# Tuning a Minibinder Against a YqgQ Family Protein

The target is a YqgQ family protein from *Amphibacillus*.

Target sequence: MNSFREVQQLLLRYGIITYIGDRLAEIELSLLEIEELHQQGVLDRSDYQQAVAFLLTERDKIKEERESKN

Starting binder, 78 residues: SIREFIRRRAKRILVAIGASAEDRFEHAVKHGEDAEGLKEKAIEKARNILERLLDPRDAEELLEGFVEELDDILARLQ

This is the structural model for those sequences.
């Protein structure tokens, strides 16, 4: 899993739309929805692990980019 | 019910917007920048989304709680 679009497509397969207009908020929402699907047992382990790993990395990247602009 | 499902989804969206706002508040407080303006932007983003998802009464109810949450966050950071 190599892009936020792939996470969005995964969630869309379950009828979940994560567009907010704020990328950090969209990442946070995606983490919440992925965790919910995991708790419901509808995600295989690989999809869950790859989505969470990607989303956490993207979240850190955005926060670091914000700090470096100052 | 469908109404309850939509309200639960709206609450998750608010949690996500709140987390993003908290991050921005932390940065603003650390650098002496205007956190109140960031709060107003978060409220407007939340209002626009809630009004598309919910009837006006439900949207106002959830938005009032969200504003209180943002105020609590700012109080803890200051």
């Amino acid at each position: 899993m190599n892009s936020f679009r792939e996470v969005q497509q995964l969630l869309l397969r379950y009828g979940i739309i994560t567009y907010i207009g704020d990328r950090l908020a969209e990442i946070e929402l995606s983490l919440l929805e992925i965790e919910e699907l995991h708790q419901q047992g509808v995600l295989d382990r690989s999809d869950y692990q790859q989505a969470v790993a990607f989303l956490l990395t993207e979240r850190d990247k955005i926060k670091e980019e914000r700090e470096s602009k100052n | 019910s469908i109404r309850e499902f939509i309200r639960r989804r709206a609450k998750r969206i608010l949690v996500a917007i709140g987390a993003s706002a908290e991050d921005r508040f932390e940065h603003a407080v650390k650098h002496g920048e205007d956190a109140e303006g960031l709060k107003e932007k978060a409220i407007e983003k939340a209002r626009n989304i809630l009004e598309r998802l919910l009837d006006p009464r439900d949207a106002e109810e959830l938005l009032e709680g969200f504003v209180e949450e943002l105020d609590d966050i700012l109080a803890r950071l200051q």

Every structure and every binding outcome below was computed from models, and none has been tested in the laboratory.

## Step 1: I13A, D23P and K45L

Honestly, the I13A/D23P/K45L mutant looked like a large step backward in the predictions, so the template stayed as it was. I13 and D23 sit on the binder's first helix, K45 on its second. I13 had rested against the target's L29, and alanine hardly reached it. D23 had formed salt bridges with the target's K63 and R66; proline has no charge to offer them, which may explain part of the loss. L45 still touched the target's I20 but gave up a hydrogen bond to its backbone.

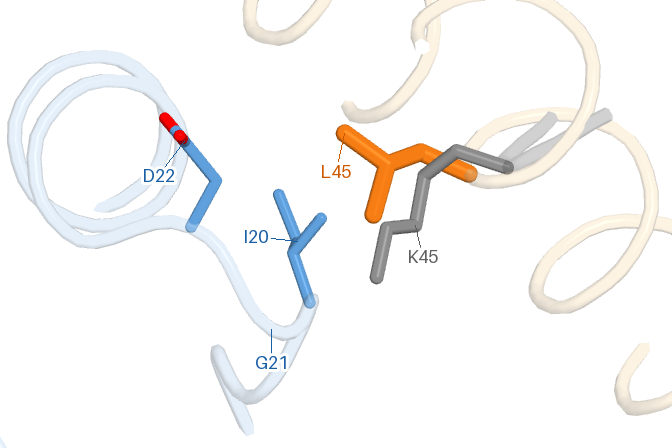
K45L near target residues I20, G21 and D22, with the old side chain in gray, the new one in orange and the target in blue. Throughout, dashed lines are the polar contacts of just the one model drawn; the text goes by what most predictions agree on, which may be fewer bonds.

## Step 2: I13V, A16V and R24I

Predicted affinity for the target after I13V, A16V and R24I: greatly reduced. The template was kept. All three positions lie on helix 1. In the template, I13 packed against the target's L29, A16 nestled against E28 and L29, and R24 paired with the target's D22. The model could not place the mutant reliably, so its new contacts are unknown. Isoleucine cannot form a salt bridge with D22, a plausible contributor, but the three mutations were never separated.

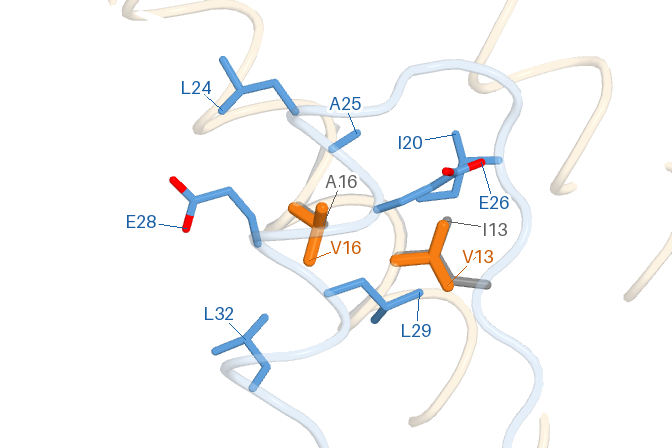
A16V and I13V laid onto the earlier design's pose, near target residues I20, L24, A25, E26, E28, L29 and L32.

## Step 3: I17V and A19V

The binder bearing I17V and A19V underperformed the template in the predictions, by a plain margin, and was dropped. Both residues are on helix 1. V17 still met the target's I20, as I17 had, and V19 still met E28, as A19 had. Nearby, the binder's R12 gained contact with the target's L29, while I49 on helix 2 lost its contact with I20. Valine is smaller than isoleucine, so I20 may have been covered less well, though the contacts only partly account for the drop.

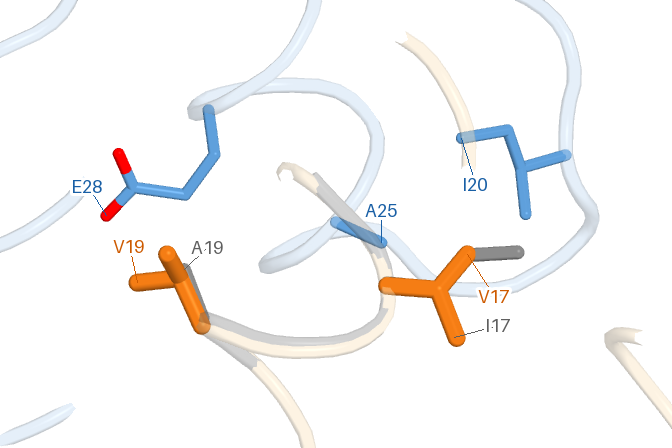
I17V and A19V near target residues I20, A25 and E28.

## Step 4: R12K, I17E and K30R

The model suggested that R12K, I17E and K30R together left affinity for the target far lower than before, and the template did not change. K12 kept R12's salt bridges with the target's E33 and E36, and R30 gained one with E67. At position 17, however, contact with the target's I20 gave way to a glutamate close to D22. Two negative charges repel, a likely part of the problem. On helix 2, K45 swapped its contacts with I20 for a salt bridge to D22, and I49 lost I20 as well.

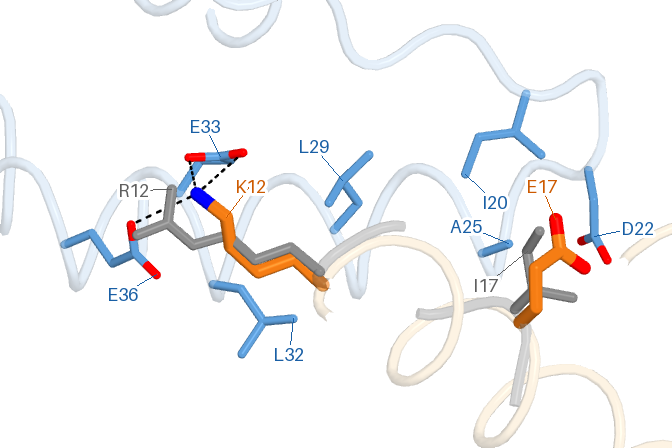
R12K and I17E near target residues I20, D22, A25, L29, L32, E33 and E36.

## Step 5: R12D and K45P

Introducing R12D and K45P was predicted to lower binding to the target greatly, so neither was carried forward. R12, on helix 1, had made salt bridges with the target's E33 and E36. K45, on helix 2, had packed on I20 and hydrogen-bonded to its backbone. No dependable arrangement emerged for the mutant. Aspartate would set a negative charge against two others, which probably hurt, although the part played by K45P remains unknown.

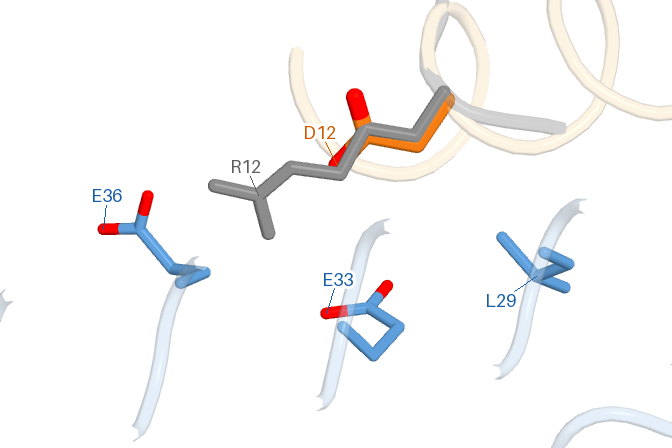
R12D laid onto the earlier design's pose, near target residues L29, E33 and E36.

## Step 6: R9Q, A19L and D23T

Should R9Q, A19L and D23T be adopted, the target would be held much more weakly, according to the model; the template stood. Q9 kept a hydrogen bond to the target's E33 but lost R9's salt bridge there and its hydrogen bond to the backbone of I17. L19 still packed on E28. T23 stayed against L24 and K63 without D23's salt bridges to K63 and R66. Losing the negative charge at 23, opposite two positive residues, is a reasonable suspect.

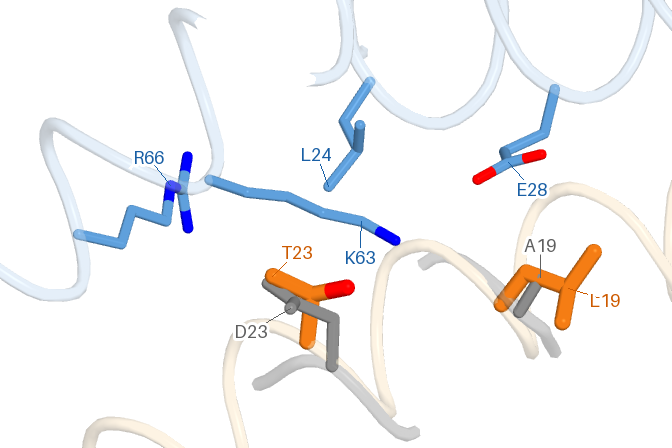
D23T and A19L near target residues L24, E28, K63 and R66.

## Step 7: A16R and R24Y

Honestly, the A16R/R24Y mutant looked like a large step backward by prediction, and the template was retained. A16 had sat against the target's E28 and L29, while R24, two turns further along helix 1, had formed a salt bridge with D22. The modeled complex was too uncertain to show what replaced these contacts. Arginine is far larger than alanine, so crowding at position 16 is one possible cause; R24Y also removed a charge, and the two effects cannot be told apart.

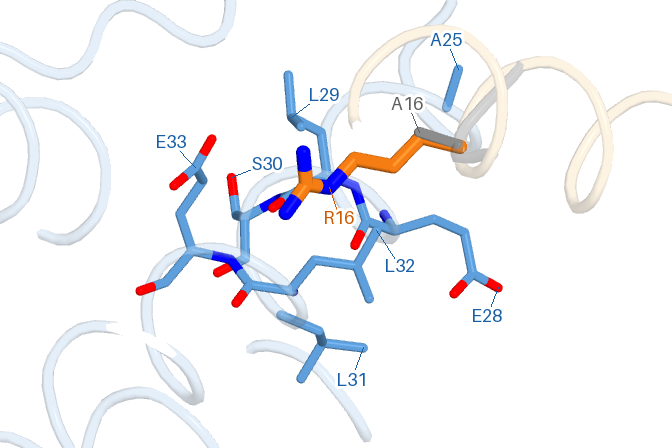
A16R laid onto the earlier design's pose, near target residues A25, E28, L29, S30, L31, L32 and E33.

## Step 8: S20K, D23A and K45Q

Predicted affinity for the target after S20K, D23A and K45Q: greatly reduced, leaving the template in place. S20 had hydrogen-bonded to the target's D22 and packed on L24 and A25. D23 had bridged to K63 and R66, and K45 had held I20 through both packing and a backbone hydrogen bond. The mutant's binding arrangement could not be pinned down. Alanine cannot supply the charge that D23 offered K63 and R66, which may have mattered, but the blame cannot be divided.

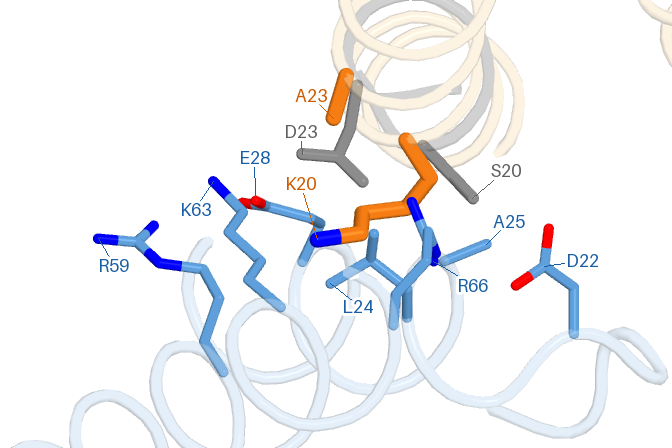
S20K and D23A laid onto the earlier design's pose, near target residues D22, L24, A25, E28, R59, K63 and R66.

## Step 9: R9F and I49L

The binder bearing R9F and I49L underperformed the template by a wide margin in the predictions, so it was set aside. R9 had combined a salt bridge to the target's E33 with a hydrogen bond to the backbone of I17. I49, on helix 2, had packed on I20. The model gave no trustworthy view of the new interface. Phenylalanine's side chain can form neither of R9's polar links, a likely handicap, whereas leucine is a much milder change from isoleucine.

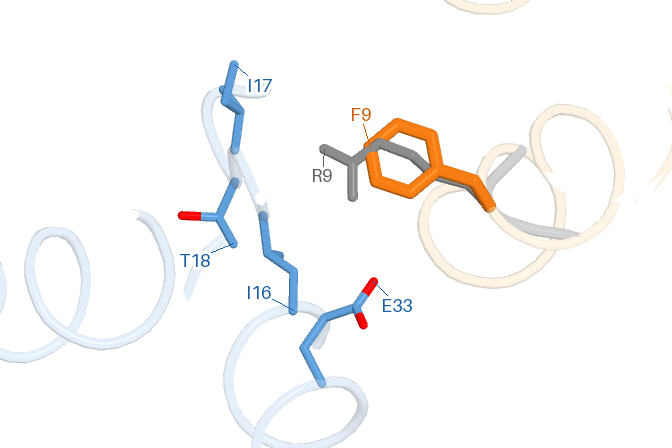
R9F laid onto the earlier design's pose, near target residues I16, I17, T18 and E33.

## Step 10: A16Y and S20N

The model suggested that A16Y and S20N left affinity for the target far lower than before, and the template went on unchanged. These helix 1 positions are neighbors one turn apart. A16 had contacted the target's E28 and L29; S20 had hydrogen-bonded to D22 while resting on L24 and A25. With the mutant's placement unclear, the replacement contacts cannot be read. Tyrosine's bulk may not have fitted where alanine had been, although S20N could have contributed too.

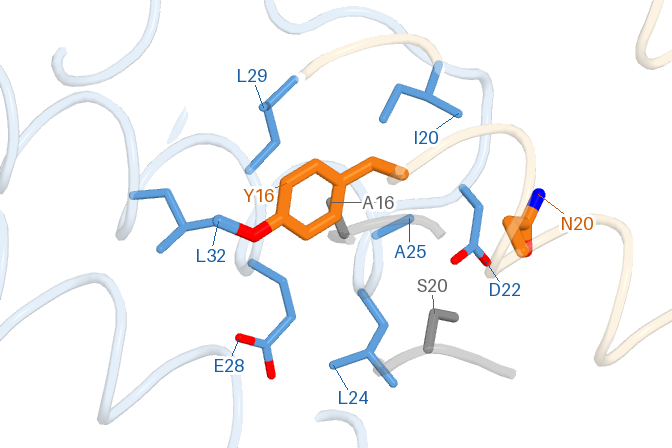
A16Y and S20N near target residues I20, D22, L24, A25, E28, L29 and L32.

## Step 11: R12M and S20Q

Introducing R12M and S20Q was predicted to lower binding to the target greatly, and the template remained. R12 had salt bridges with the target's E33 and E36; S20 had its hydrogen bond to D22 and its packing on L24 and A25. Again, the model settled on no reliable arrangement. Methionine is about as long as arginine's carbon chain but has no charge, so it cannot pair with the two glutamates. That probably cost something, with S20Q's share unresolved.

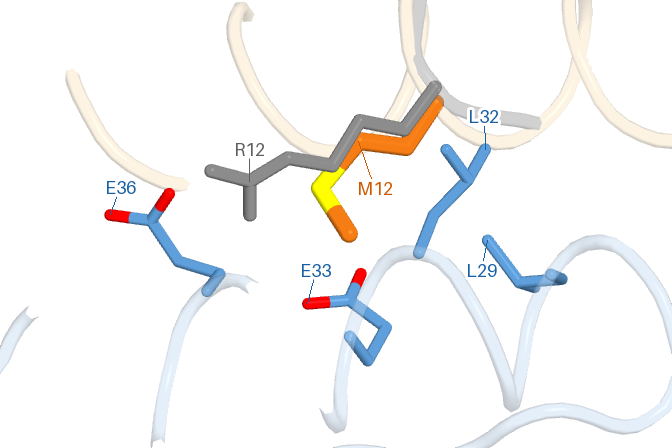
R12M laid onto the earlier design's pose, near target residues L29, L32, E33 and E36.

## Step 12: D23E and H31R

Should D23E and H31R be adopted, the target would be held more tightly, by a plain margin in the model, so both entered the template. The contacts explain this only in part. E23 still packed on the target's L24 and K63, but lost D23's salt bridges and came near the like-charged E67. R31, near the end of helix 1, made only slight contact with K69 and N70, much as H31 had with E67 and N70. Elsewhere, A16 gained contact with A25, and S20 gained hydrogen bonds to R66 from both its side chain and its backbone. Those gains may outweigh the lost bridges.

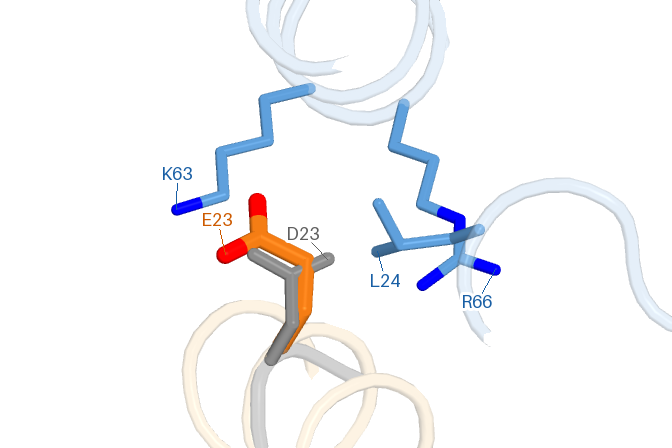
D23E near target residues L24, K63 and R66.

## Step 13: R9E, I17W and H27A

Honestly, the R9E/I17W/H27A mutant looked like a large step backward in the predictions, so the template kept its two new residues and nothing more. There, R9 now hydrogen-bonded to the backbone of the target's G15 and packed on I16, I17 covered I20, and H27 lay against R66 and E67. The mutant could not be positioned with confidence. Alanine is too small to replace histidine's contacts, one likely loss among three untangled changes.

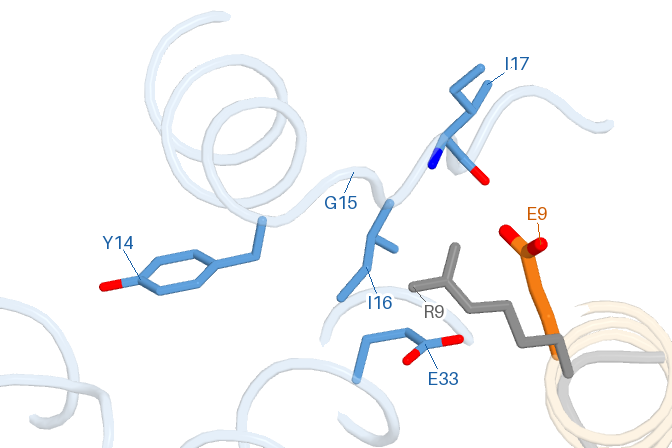
R9E laid onto the earlier design's pose, near target residues Y14, G15, I16, I17 and E33.

## Step 14: A16S and K45I

Predicted affinity for the target after A16S and K45I: greatly reduced, and the template was not altered. A16 had been touching the target's A25, E28 and L29, and K45 had packed on I20 while hydrogen-bonding to its backbone. The new interface was left unresolved by the model. Serine is only slightly larger than alanine but is polar, which may suit a spot beside A25 and L29 poorly. Isoleucine also gave up K45's hydrogen bond, so the cause stays open.

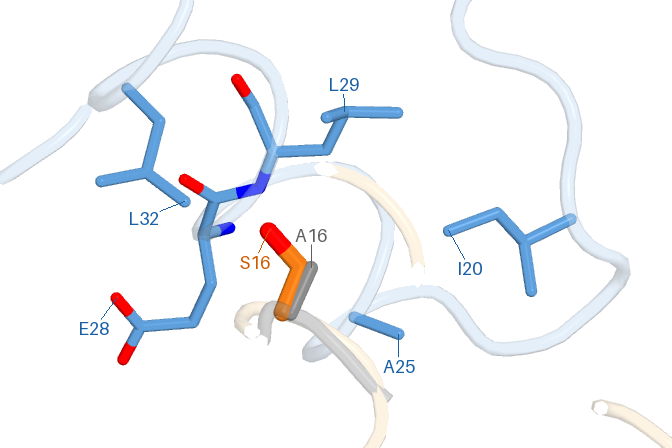
A16S laid onto the earlier design's pose, near target residues I20, A25, E28, L29 and L32.

## Step 15: R9L, R12E and A16G

The binder bearing R9L, R12E and A16G underperformed the template by a wide margin in the predictions and was discarded. R9 had held the backbone of the target's G15 and packed on I16; R12 had bridged to E33 and packed on L32; A16 had filled the space by A25, E28 and L29. No clear picture of the mutant's contacts was available. Glutamate at 12 would face the target's E33 with the same charge, a probable source of repulsion, though not provably the main one.

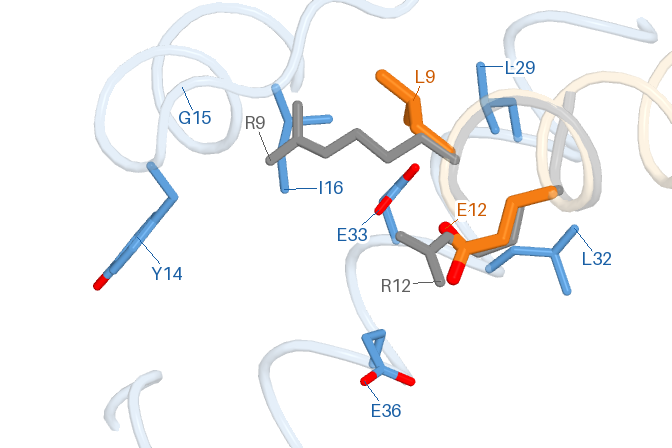
R9L and R12E laid onto the earlier design's pose, near target residues Y14, G15, I16, L29, L32, E33 and E36.

## Step 16: R9H, E23D and I49N

The model suggested that R9H, E23D and I49N left affinity for the target plainly higher than before, and all three joined the template. H9 hydrogen-bonded to the backbone of the target's I17 and to E33, and packed on L29. D23, back to its original identity, made a salt bridge with R66. N49 kept I49's contact with I20 and added a hydrogen bond to its backbone. R12 also gained a salt bridge with E36, while K45 moved its hydrogen bond from I20's backbone to G21's. The added polar contacts probably helped, but no single mutation can claim the gain.

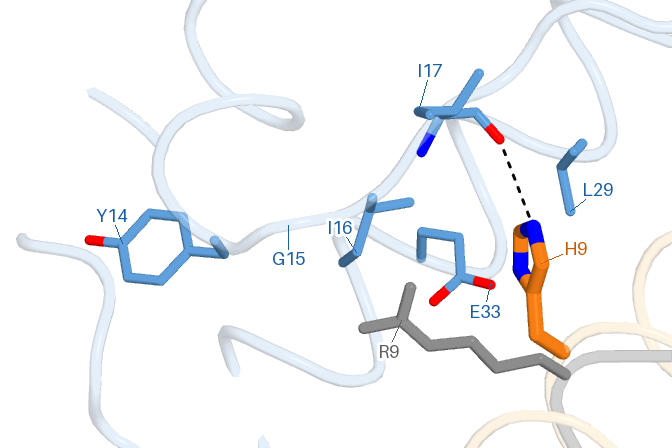
R9H near target residues Y14, G15, I16, I17, L29 and E33.

## Step 17: I13F, I17W and K45E

Introducing I13F, I17W and K45E was predicted to lower binding to the target greatly, so the template held. F13 kept the target's I20 but lost L29. W17 added D22 and A25 to its contact with I20, and E45 hardly met I20 where K45 had also hydrogen-bonded to G21's backbone. Nearby, A16 lost A25, S20 lost its backbone hydrogen bond to R66, and R24 lost its packing there. The larger aromatic side chains may have disturbed these neighbors, outweighing W17's extra contacts.

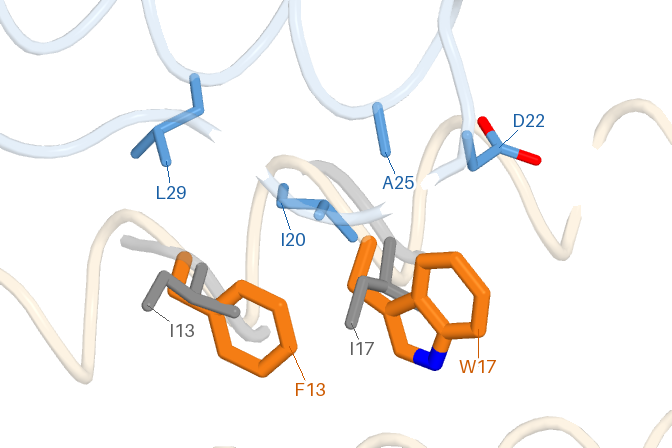
I17W and I13F near target residues I20, D22, A25 and L29.

## Step 18: H9K, D34S and K45I

Should H9K, D34S and K45I be adopted, the target would be held about equally tightly, the model indicated; the template was left alone. K9 kept the hydrogen bond to the backbone of the target's I17 but lost H9's contacts with L29 and E33. I45 touched I20, G21 and D22 only lightly, without K45's hydrogen bond. Position 34, in a loop, had no steady contact before or after. Why these losses cost so little is not clear from the contacts.

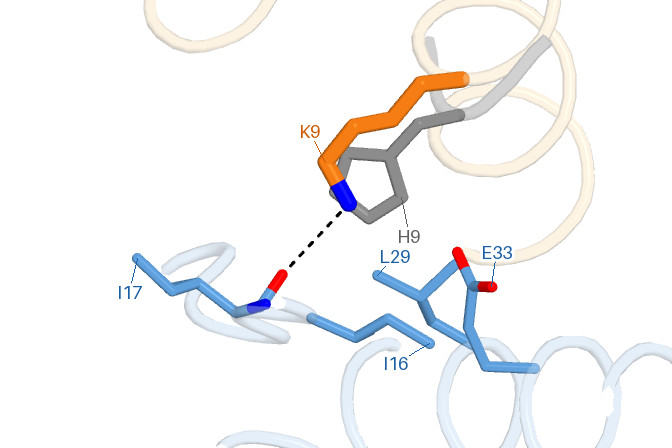
H9K near target residues I16, I17, L29 and E33.

## Step 19: K45M and D72K

Honestly, the K45M/D72K mutant looked like a wash in the predictions, and the template was kept. M45 packed on the target's I20 and D22, giving up K45's contact with G21 and the hydrogen bond to its backbone. D72, on helix 3, had no steady contact with the target, and neither did K72. Methionine's long nonpolar side chain suits I20, which may have offset the lost hydrogen bond.

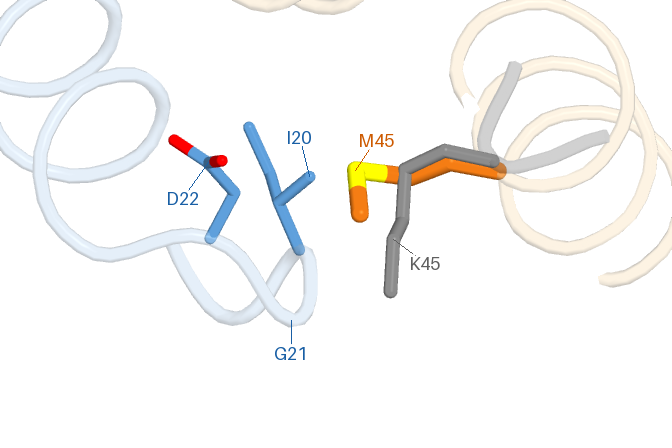
K45M near target residues I20, G21 and D22.

## The final design

The best design was the template from step 16. It differs from the start by R9H, H31R and I49N, and was predicted to bind far better, with a confidently modeled interface.

Final binder: SIREFIRRHAKRILVAIGASAEDRFEHAVKRGEDAEGLKEKAIEKARNNLERLLDPRDAEELLEGFVEELDDILARLQ

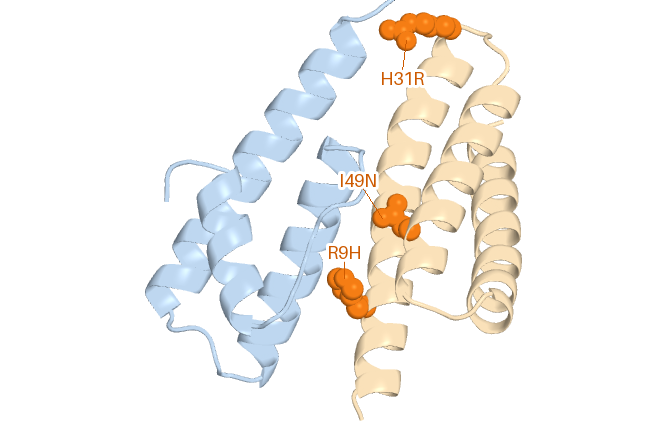
The whole final complex, with the target in pale blue, the binder in pale orange and the side chains that differ from the start as orange spheres.

## What this target wants from a binder

The predictions favor a first helix that carries most of the interface. At position 12, they favor arginine facing the target's E33 and E36: acidic or uncharged replacements appeared only in much weaker designs, and so did lysine, despite keeping the salt bridges. Position 9 favors a side chain that can hydrogen-bond to the target's backbone near I17. Histidine sits in the best design and lysine was tolerated, while glutamine, phenylalanine, leucine and glutamate all came in losing combinations.

Positions 13 and 17 favor isoleucine against the target's I20 and L29. Smaller, larger or charged substitutes there never accompanied a gain. Position 16 favors alanine: glycine, serine, valine, tyrosine and arginine all fell in much weaker combinations, which hints at a close fit. Serine is the safest choice at 20, beside D22, L24, A25 and R66, and an acid is favored at 23, near K63 and R66.

On helix 2, asparagine at 49 can reach I20's backbone. Position 45 looks more forgiving, since isoleucine and methionine both held level in the final template, though glutamate came in a losing set. Most mutations were tried together, so these are leanings rather than isolated effects. The broad advice is to match charge with opposite charge, keep I20 and L29 covered, and avoid bulk at position 16.